Target sequence: MSTYYLKLVLGSDAAFGRGDGVASLVDAEVQHDELGCPYLRGRALKGILVNECAEILAALSGPAQERWADSAQRLFGCPGSDAQAEARLAVGDARLPEDLRQAIAQDIRDERLTRAQVLETLTTVRHQTAMEASGVPRPHTLRAIRVVIRGTSFWARLDLADGDPKKRADDLALLAACVKAFRRAGTGRNRGLGKLSAELLDETGTALQPDPFQLFRTEVLPCTP

Starting binder sequence: MSEEEFDEIVEEIYEYLKKKPSFTMDSIYGFVAYFLLRYKGMKYNEEVVDRLAEKLKKKYEKQ

The two are predicted to dock like this:
């Protein structure tokens, strides 16, 4: 098992939705942990990588498509079966940097701040005009949504199972390509939310050497993105 | 907020961060927003946080 990191930096505010109907003072709430810190679940993060991968594969043809489809199946598993049990890539939650989380945890232990106040520190509430299904604004309505503030960084641990070195090199190259394509997370994309930069790093948090994306690029980029 | 007030807060945040042996530049925006609420009672304001974070980044670049 080899460890990598996915580092995300928000380029715009982001709506990391909870997906449930928990009552709150806002109409749409962000996912947050026991400290009140916003985060993106590893399953959501993996789903984004899978979607980027599918778009990359759709742009390929011939032997290249077969090779990289095989790599995608190793990384993410097959749909509709024990896919997670067979997937070679494990994706952890994307969380705030450890130094910030430790400072927050200490202040909660010291009863200097509550979890609700922590959430208020790292998020803001936006008011948006509610829209009818027709696309016409509803009169006299604003929806309150909570978003994670831009400039915020997130780290997710990635674990890649060991195996045949040639296949492993392909798997890492494809993963790097998916990360290069990864530019948005959360909801509200049509409203400018969720822009980010993503970077694949080694276990020490440093750029990979040699760059695994270069292997993928030499096979693919001269044809199409 | 005046330029003098921004500079004073930047110095306070800088002294606070110096006490964090594991602090990283990746955390600047988070720490600025956090410091403002915890120590100044200020809720998030994008212009204030951006201004302070930029001033802090420049301060670290001159080391």
């Amino acid at each position: 098992m080899s460890t990598y990191y996915l580092k995300l930096v928000l380029g715009s505010d982001a709506a990391f939705g909870r997906g449930d109907g928990v009552a709150s003072l806002v109409d749409a709430e962000v996912q947050h942990d026991e400290l009140g810190c916003p985060y993106l679940r590893g399953r959501a993060l993996k789903g984004i990588l899978v979607n980027e991968c599918a778009e990359i594969l759709a742009a390929l043809s011939g032997p290249a498509q077969e090779r990289w489809a095989d790599s995608a199946q190793r990384l993410f598993g097959c749909p509709g079966s024990d896919a997670q049990a067979e997937a070679r890539l494990a994706v952890g939650d994307a969380r705030l940097p450890e130094d910030l989380r430790q400072a927050i945890a200490q202040d909660i232990r010291d009863e200097r701040l509550t979890r609700a106040q922590v959430l208020e520190t790292l998020t803001t509430v936006r008011h948006q005009t509610a829209m009818e299904a027709s696309g016409v604004p509803r009169p006299h309505t604003l929806r309150a949504i909570r978003v994670v503030i831009r400039g915020t960084s997130f780290w997710a641990r990635l674990d890649l199972a060991d195996g045949d070195p040639k296949k492993r090199a392909d798997d890492l190259a494809l993963l790097a390509a998916c990360v290069k394509a990864f530019r948005r997370a959360g909801t509200g994309r049509n409203r400018g939310l969720g822009k980010l930069s993503a970077e694949l790093l080694d276990e020490t948090g440093t750029a990979l050497q040699p760059d695994p994306f270069q292997l993928f690029r030499t096979e693919v980029l001269p044809c199409t993105p | 907020m005046s330029e003098e007030e921004f500079d004073e807060i930047v110095e306070e945040i800088y002294e606070y961060l110096k006490k964090k042996p594991s602090f990283t530049m990746d955390s600047i925006y988070g720490f600025v927003a956090y410091f403002l609420l915890r120590y100044k009672g200020m809720k998030y304001n994008e212009e204030v946080v951006d201004r302070l974070a930029e001033k802090l980044k420049k301060k670290y670049e001159k080391q």

The target is a CRISPR type III-associated protein domain-containing protein from a Chloroflexota bacterium. The site combines a helical face, including Asp99, Ala103, Ile104, Asp107 and Thr121, with strand and loop residues such as Lys7 and Ile149 through Ser153. The 63-residue minibinder meets it mainly through its second helix and the flanking loops.

All structures and binding outcomes here are computed, and none has been measured. Each variant is built on and compared with the template, the best design so far. Replacements are always in the binder, and the residues they contact are the target's.

Q: Binder Ser22, in the loop before helix 2, only grazes Asp99 and Gln102. What does Ser22Ala do?

A: It is predicted to be tolerated, with no gain, so the template stays. Alanine still brushes Asp99, and the serine hydroxyl seems to contribute little.

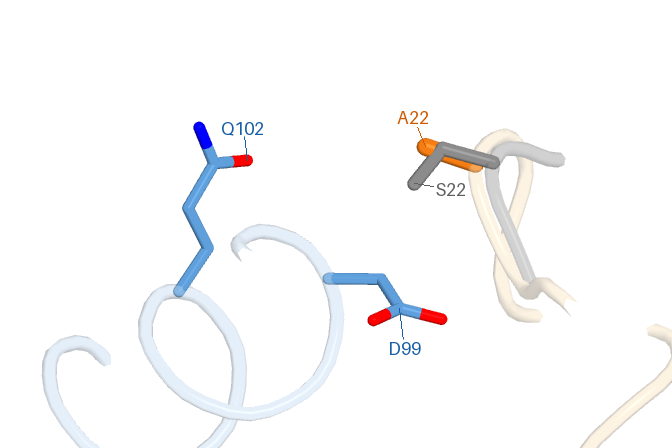
Ser22Ala near target Asp99 and Gln102, with the old side chain gray, the new one orange and target residues blue. Dashes in these pictures mark polar contacts in a single prediction; the discussion ignores those that don't recur across predictions.

Q: Binder Asp26, in helix 2, forms a salt bridge with Lys7 and a backbone hydrogen bond with Ser153, while Ser22 makes only glancing contact. How does Ser22Leu with Asp26Tyr fare?

A: The pair underperforms in silico and is dropped. No reliable bound arrangement emerges. Losing the charge opposite Lys7 is a plausible cause, but neither replacement can be blamed individually.

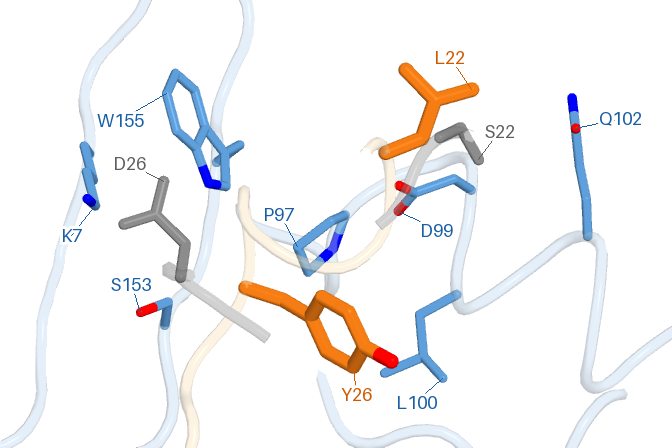
Ser22Leu and Asp26Tyr with target Lys7, Asp99, Gln102 and Ser153.

Q: Binder Tyr29, in helix 2, rests against Gly151. What happens with Tyr29His?

A: Predicted affinity is essentially unchanged, and the template keeps tyrosine. Histidine lies against Gly151 too, suggesting that either flat ring can cover this stretch of backbone.

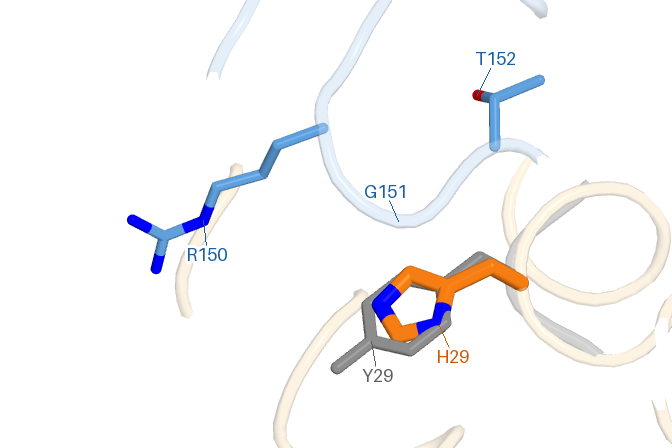
Tyr29His beside target Arg150, Gly151 and Thr152.

Q: Binder Gly30, in helix 2, just reaches Leu100 and Leu122. What is the effect of Gly30Arg?

A: This replacement is expected to hurt and is discarded. The binder can no longer be placed with confidence. The helix probably sits too close to these leucines to admit a long, charged side chain.

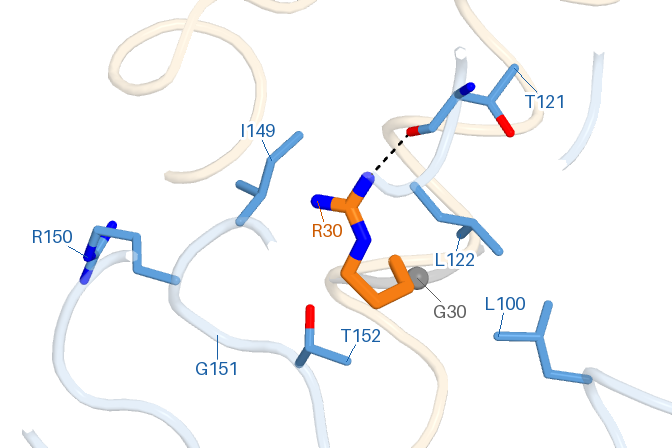
Gly30Arg among target Leu100, Thr121 and Leu122.

Q: Binder Phe23, in the loop, skims Asp99. Binder Arg38, in helix 2, lies against Asp107, Arg112 and Leu113, pairing with the aspartate but sitting near the like charge of Arg112. What comes of Phe23Tyr with Arg38Lys?

A: The calculation disfavors the combination, and the template stands. There is no dependable model of the complex, so contacts cannot explain the result. Both replacements are chemically conservative, and either or both could be responsible.

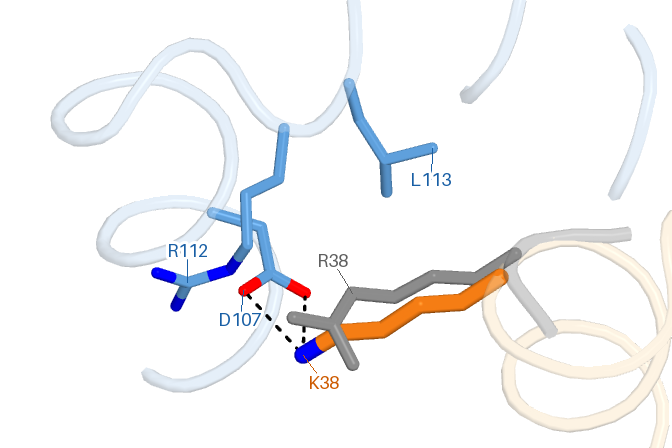
Arg38Lys near target Asp107, Arg112 and Leu113.

Q: Binder Tyr34, in helix 2, nestles against Ile104, Leu113 and Thr121 and hydrogen-bonds to Asp107. How does Tyr34Asn compare?

A: It is predicted to be damaging and is not kept. The bound position becomes uncertain. Asparagine is likely too short and polar to cover this largely hydrophobic patch.

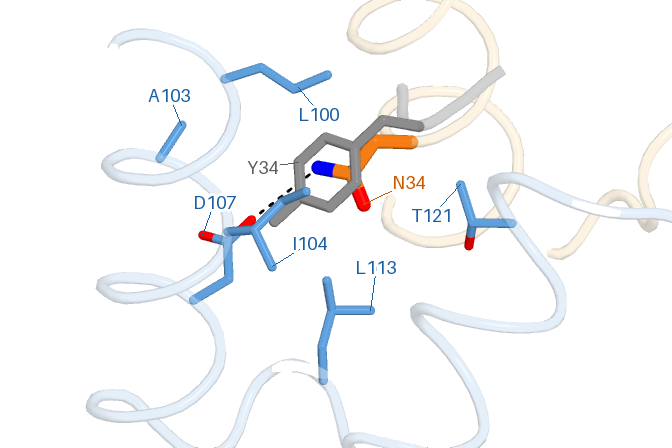
Tyr34Asn with target Ile104, Asp107, Leu113 and Thr121.

Q: With Tyr34 still filling that patch and bonding to Asp107, what does Tyr34Trp do?

A: Predicted affinity decreases, so tyrosine remains. Again no trustworthy complex is obtained. Tryptophan is aromatic but bulkier and lacks the hydroxyl, so the site appears to need tyrosine's particular shape and polar tip.

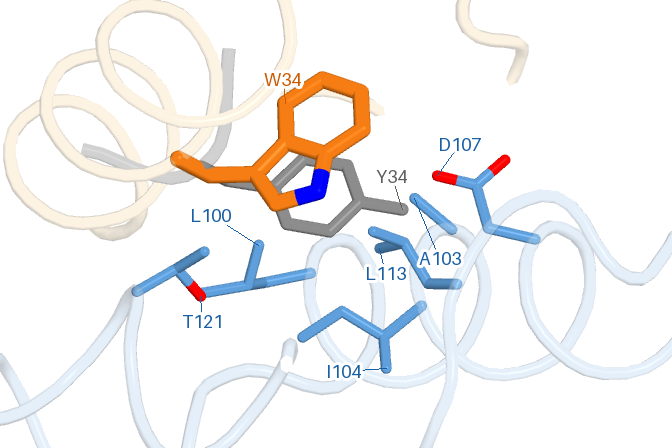
Tyr34Trp with target Ile104, Asp107, Leu113 and Thr121.

Q: In helix 2, binder Tyr29 covers Gly151 and Leu37 leans on Glu120 and Thr121. What follows from Tyr29His with Leu37Arg?

A: This variant outperforms the template in silico and takes its place. His29 now contacts Ile149 as well as Gly151 and hydrogen-bonds to the Arg150 backbone, while Arg37 lies on Thr121. Elsewhere, binder Phe23 settles against Asp99 and binder Tyr39 bonds to Asp107, although binder Arg38 loses its salt bridge there and binder Glu46 approaches the like-charged Asp13. Since Tyr29His alone was neutral, the gain may come from arginine near acidic Glu120 or from the two replacements cooperating.

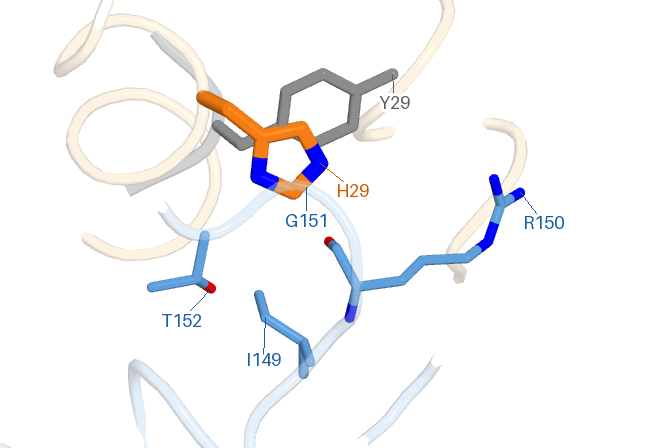
Tyr29His beside target Ile149, Arg150 and Gly151.

Q: Binder Asp7, in helix 1, has no lasting contact with the target. What is the result of Asp7Asn?

A: It is disfavored by the calculation and left behind. Asparagine makes no steady contact either, so the contacts offer no explanation.

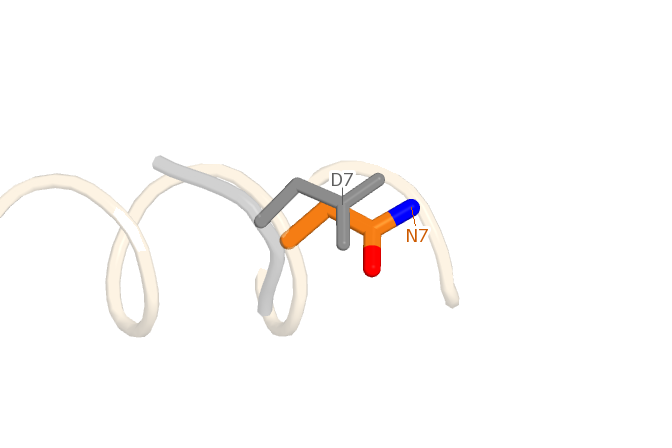
Asp7Asn, with no target residue close enough to draw.

Q: Binder Arg37 lies against Thr121. How does Arg37Gln fare?

A: The replacement is expected to hurt, and arginine stays. Glutamine keeps the Thr121 contact and hydrogen-bonds to the Glu120 backbone, but binder His29 loses Ile149 and binder Tyr39 loses its bond to Asp107. A positive charge near Glu120 may matter more than an added hydrogen bond.

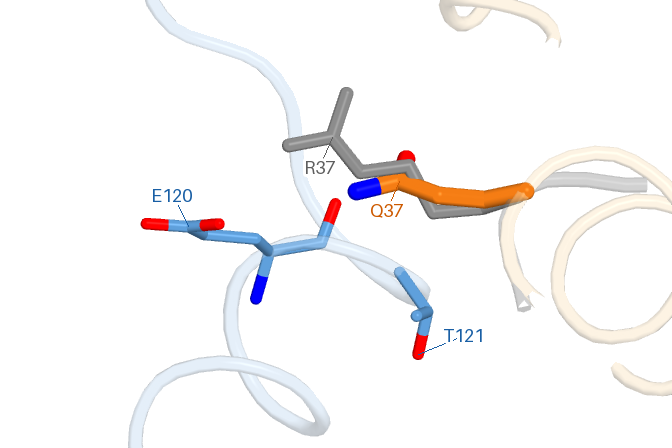
Arg37Gln with target Glu120 and Thr121.

Q: In this template, binder Arg38 forms a salt bridge with Glu111 and touches Leu113. What does Arg38Tyr do?

A: Predicted affinity falls, and the template is retained. Tyrosine lies along Arg112 and Leu113 and hydrogen-bonds to both the backbone and side chain of Arg112. These contacts apparently do not make up for the lost salt bridge.

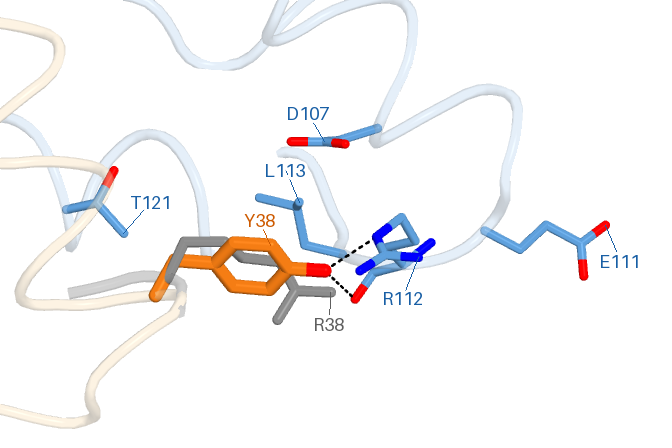
Arg38Tyr near target Glu111, Arg112 and Leu113.

Q: Binder Phe23 now presses against Asp99. What happens with Phe23Val?

A: It is predicted to be strongly advantageous and gives the new template. Valine hardly reaches Asp99, but neighboring binder Thr24 now fits against that residue. A compact side chain may let the loop seat better, although this small contact change does not fully explain so large a gain.

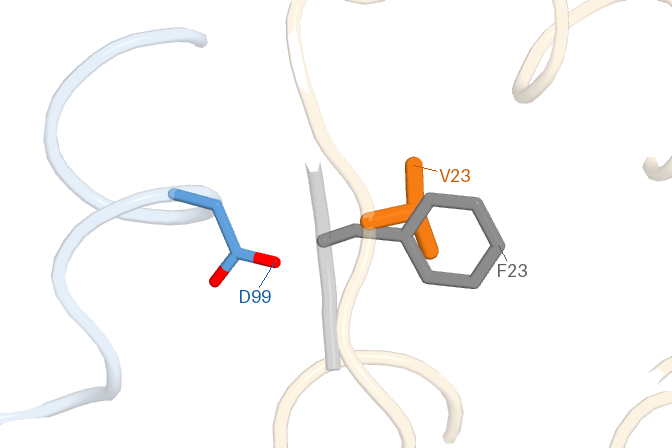
Phe23Val near target Asp99.

Q: Binder Phe31, in helix 2, sits on Asp99, Leu100 and Ala103. How does Phe31Tyr compare?

A: The calculation rates the two about equally, so phenylalanine stays. Tyrosine preserves all these contacts and adds a hydrogen bond to the Asp99 backbone. The shared ring probably does most of the work.

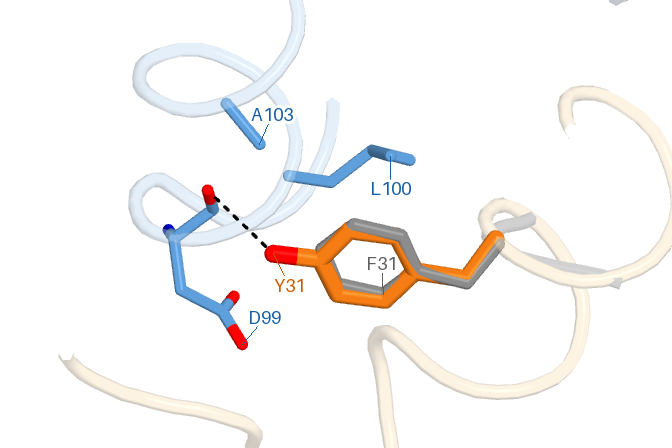
Phe31Tyr against target Asp99, Leu100 and Ala103.

Q: Binder Val23 makes only faint contact with Asp99. What is the effect of Val23His?

A: Predicted affinity decreases sharply, and valine is kept. Histidine likewise only skims Asp99, and binder Thr24 loses its close fit there. As with phenylalanine, a ring at this position may disturb how the loop sits.

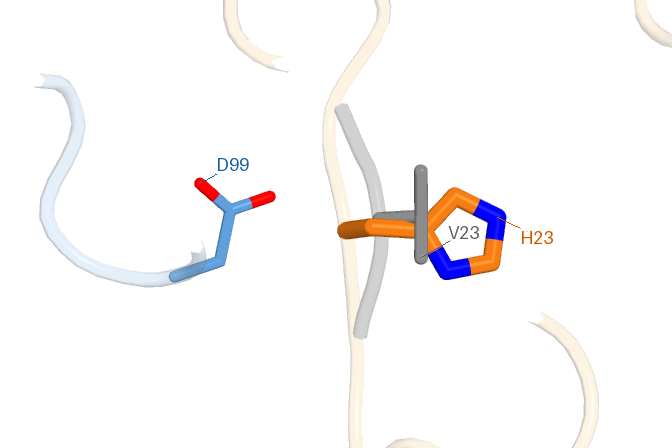
Val23His near target Asp99.

Q: In the Val23 template, binder Arg38 touches Leu113 and has no salt bridge. What does Arg38Tyr do here?

A: It is predicted to be tolerated, but brings no advantage and is not adopted. Tyrosine contacts Arg112 and Leu113 and bonds to the Arg112 backbone, while binder Thr24 loses its packing against Asp99. The same replacement probably costs less now because there is no Glu111 salt bridge to give up.

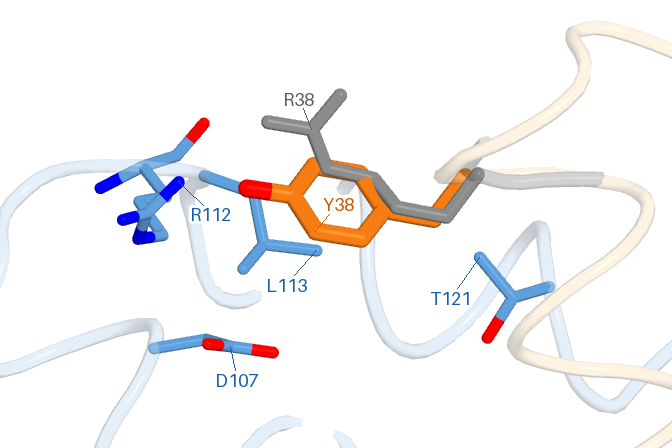
Arg38Tyr near target Arg112 and Leu113.

Q: Binder Arg37 now hydrogen-bonds to the Glu120 backbone and rests on Thr121. How does Arg37Lys fare?

A: It performs about as well in silico, leaving the template unchanged. Lysine keeps the Thr121 contact without the hydrogen bond. Together with the glutamine result, this suggests that a long, positive side chain is what counts.

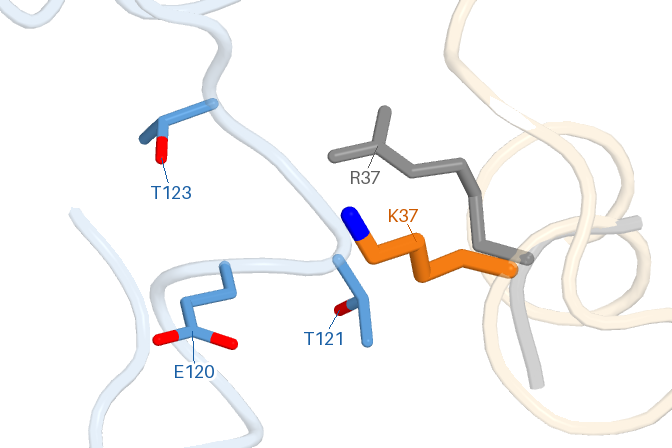
Arg37Lys with target Glu120, Thr121 and Thr123.

Q: Binder His29 contacts Ile149 and Gly151 and bonds to the Arg150 backbone. What comes of the reversion His29Tyr?

A: It underperforms in silico, so histidine remains. Tyrosine keeps only Gly151. The rings were equivalent in the starting design, where histidine also touched only Gly151, so its advantage seems to depend on a setting that allows the extra contacts.

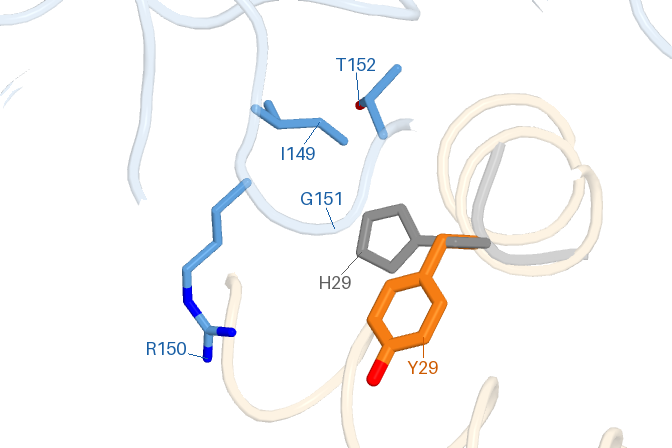
His29Tyr beside target Ile149, Arg150 and Gly151.

Q: Binder Ser22 still only brushes Asp99. What does Ser22Tyr do?

A: It is expected to help and is carried forward. Tyrosine lies against Asp99 and hydrogen-bonds to its backbone. Binder Tyr16 gains a hydrogen bond to Asp107, binder Lys20 a salt bridge with Asp107, and binder Arg38 one with Glu111, while binder Tyr34 loses Leu113. The larger side chain probably spans a gap that serine and alanine leave open.

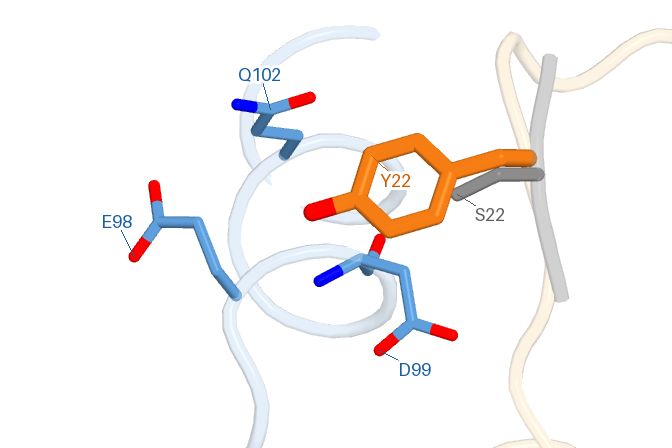
Ser22Tyr near target Glu98, Asp99 and Gln102.

The best design overall carries Ser22Tyr, Phe23Val, Tyr29His and Leu37Arg. It far outperforms the starting binder in silico, and its interface is predicted with confidence.

Final binder sequence: MSEEEFDEIVEEIYEYLKKKPYVTMDSIHGFVAYFLRRYKGMKYNEEVVDRLAEKLKKKYEKQ

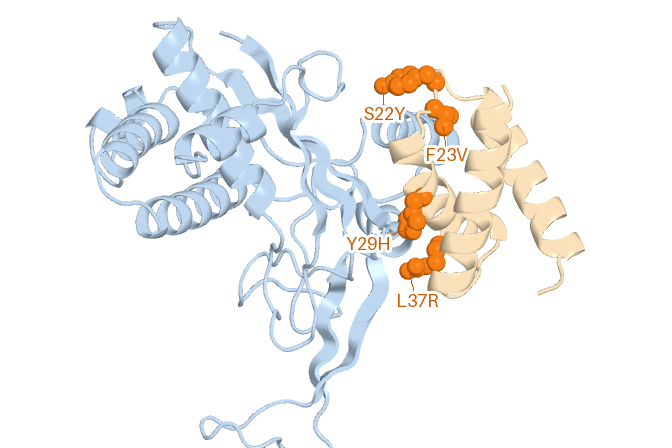
The final complex, with the target pale blue, the binder pale orange and the side chains that differ from the start as orange spheres.

On the target's helical face, the predictions favor aromatic binder residues: tyrosine at 34 between Ile104, Thr121 and Asp107, phenylalanine or tyrosine at 31 over Leu100 and Ala103, and tyrosine at 22 against Asp99. They also favor compact valine at 23, glycine at 30, and histidine at 29 where it can reach the Arg150 backbone.

Around that core, the models favor complementary charges. Arginine or lysine suits binder position 37 near Glu120, and arginine suits 38 when it reaches Glu111. The final model also pairs binder Lys20 with Asp107, Asp26 with Lys7, and Glu46 and Asp50 with Arg150, while binder Thr24 and Ser27 bond to Asp99, though none of these was tested alone.

The predictions argue against arginine at binder position 30, asparagine or tryptophan at 34, rings at 23, glutamine at 37 and asparagine at 7. An added hydrogen bond does not by itself ensure higher predicted affinity, particularly when a charge is sacrificed for it.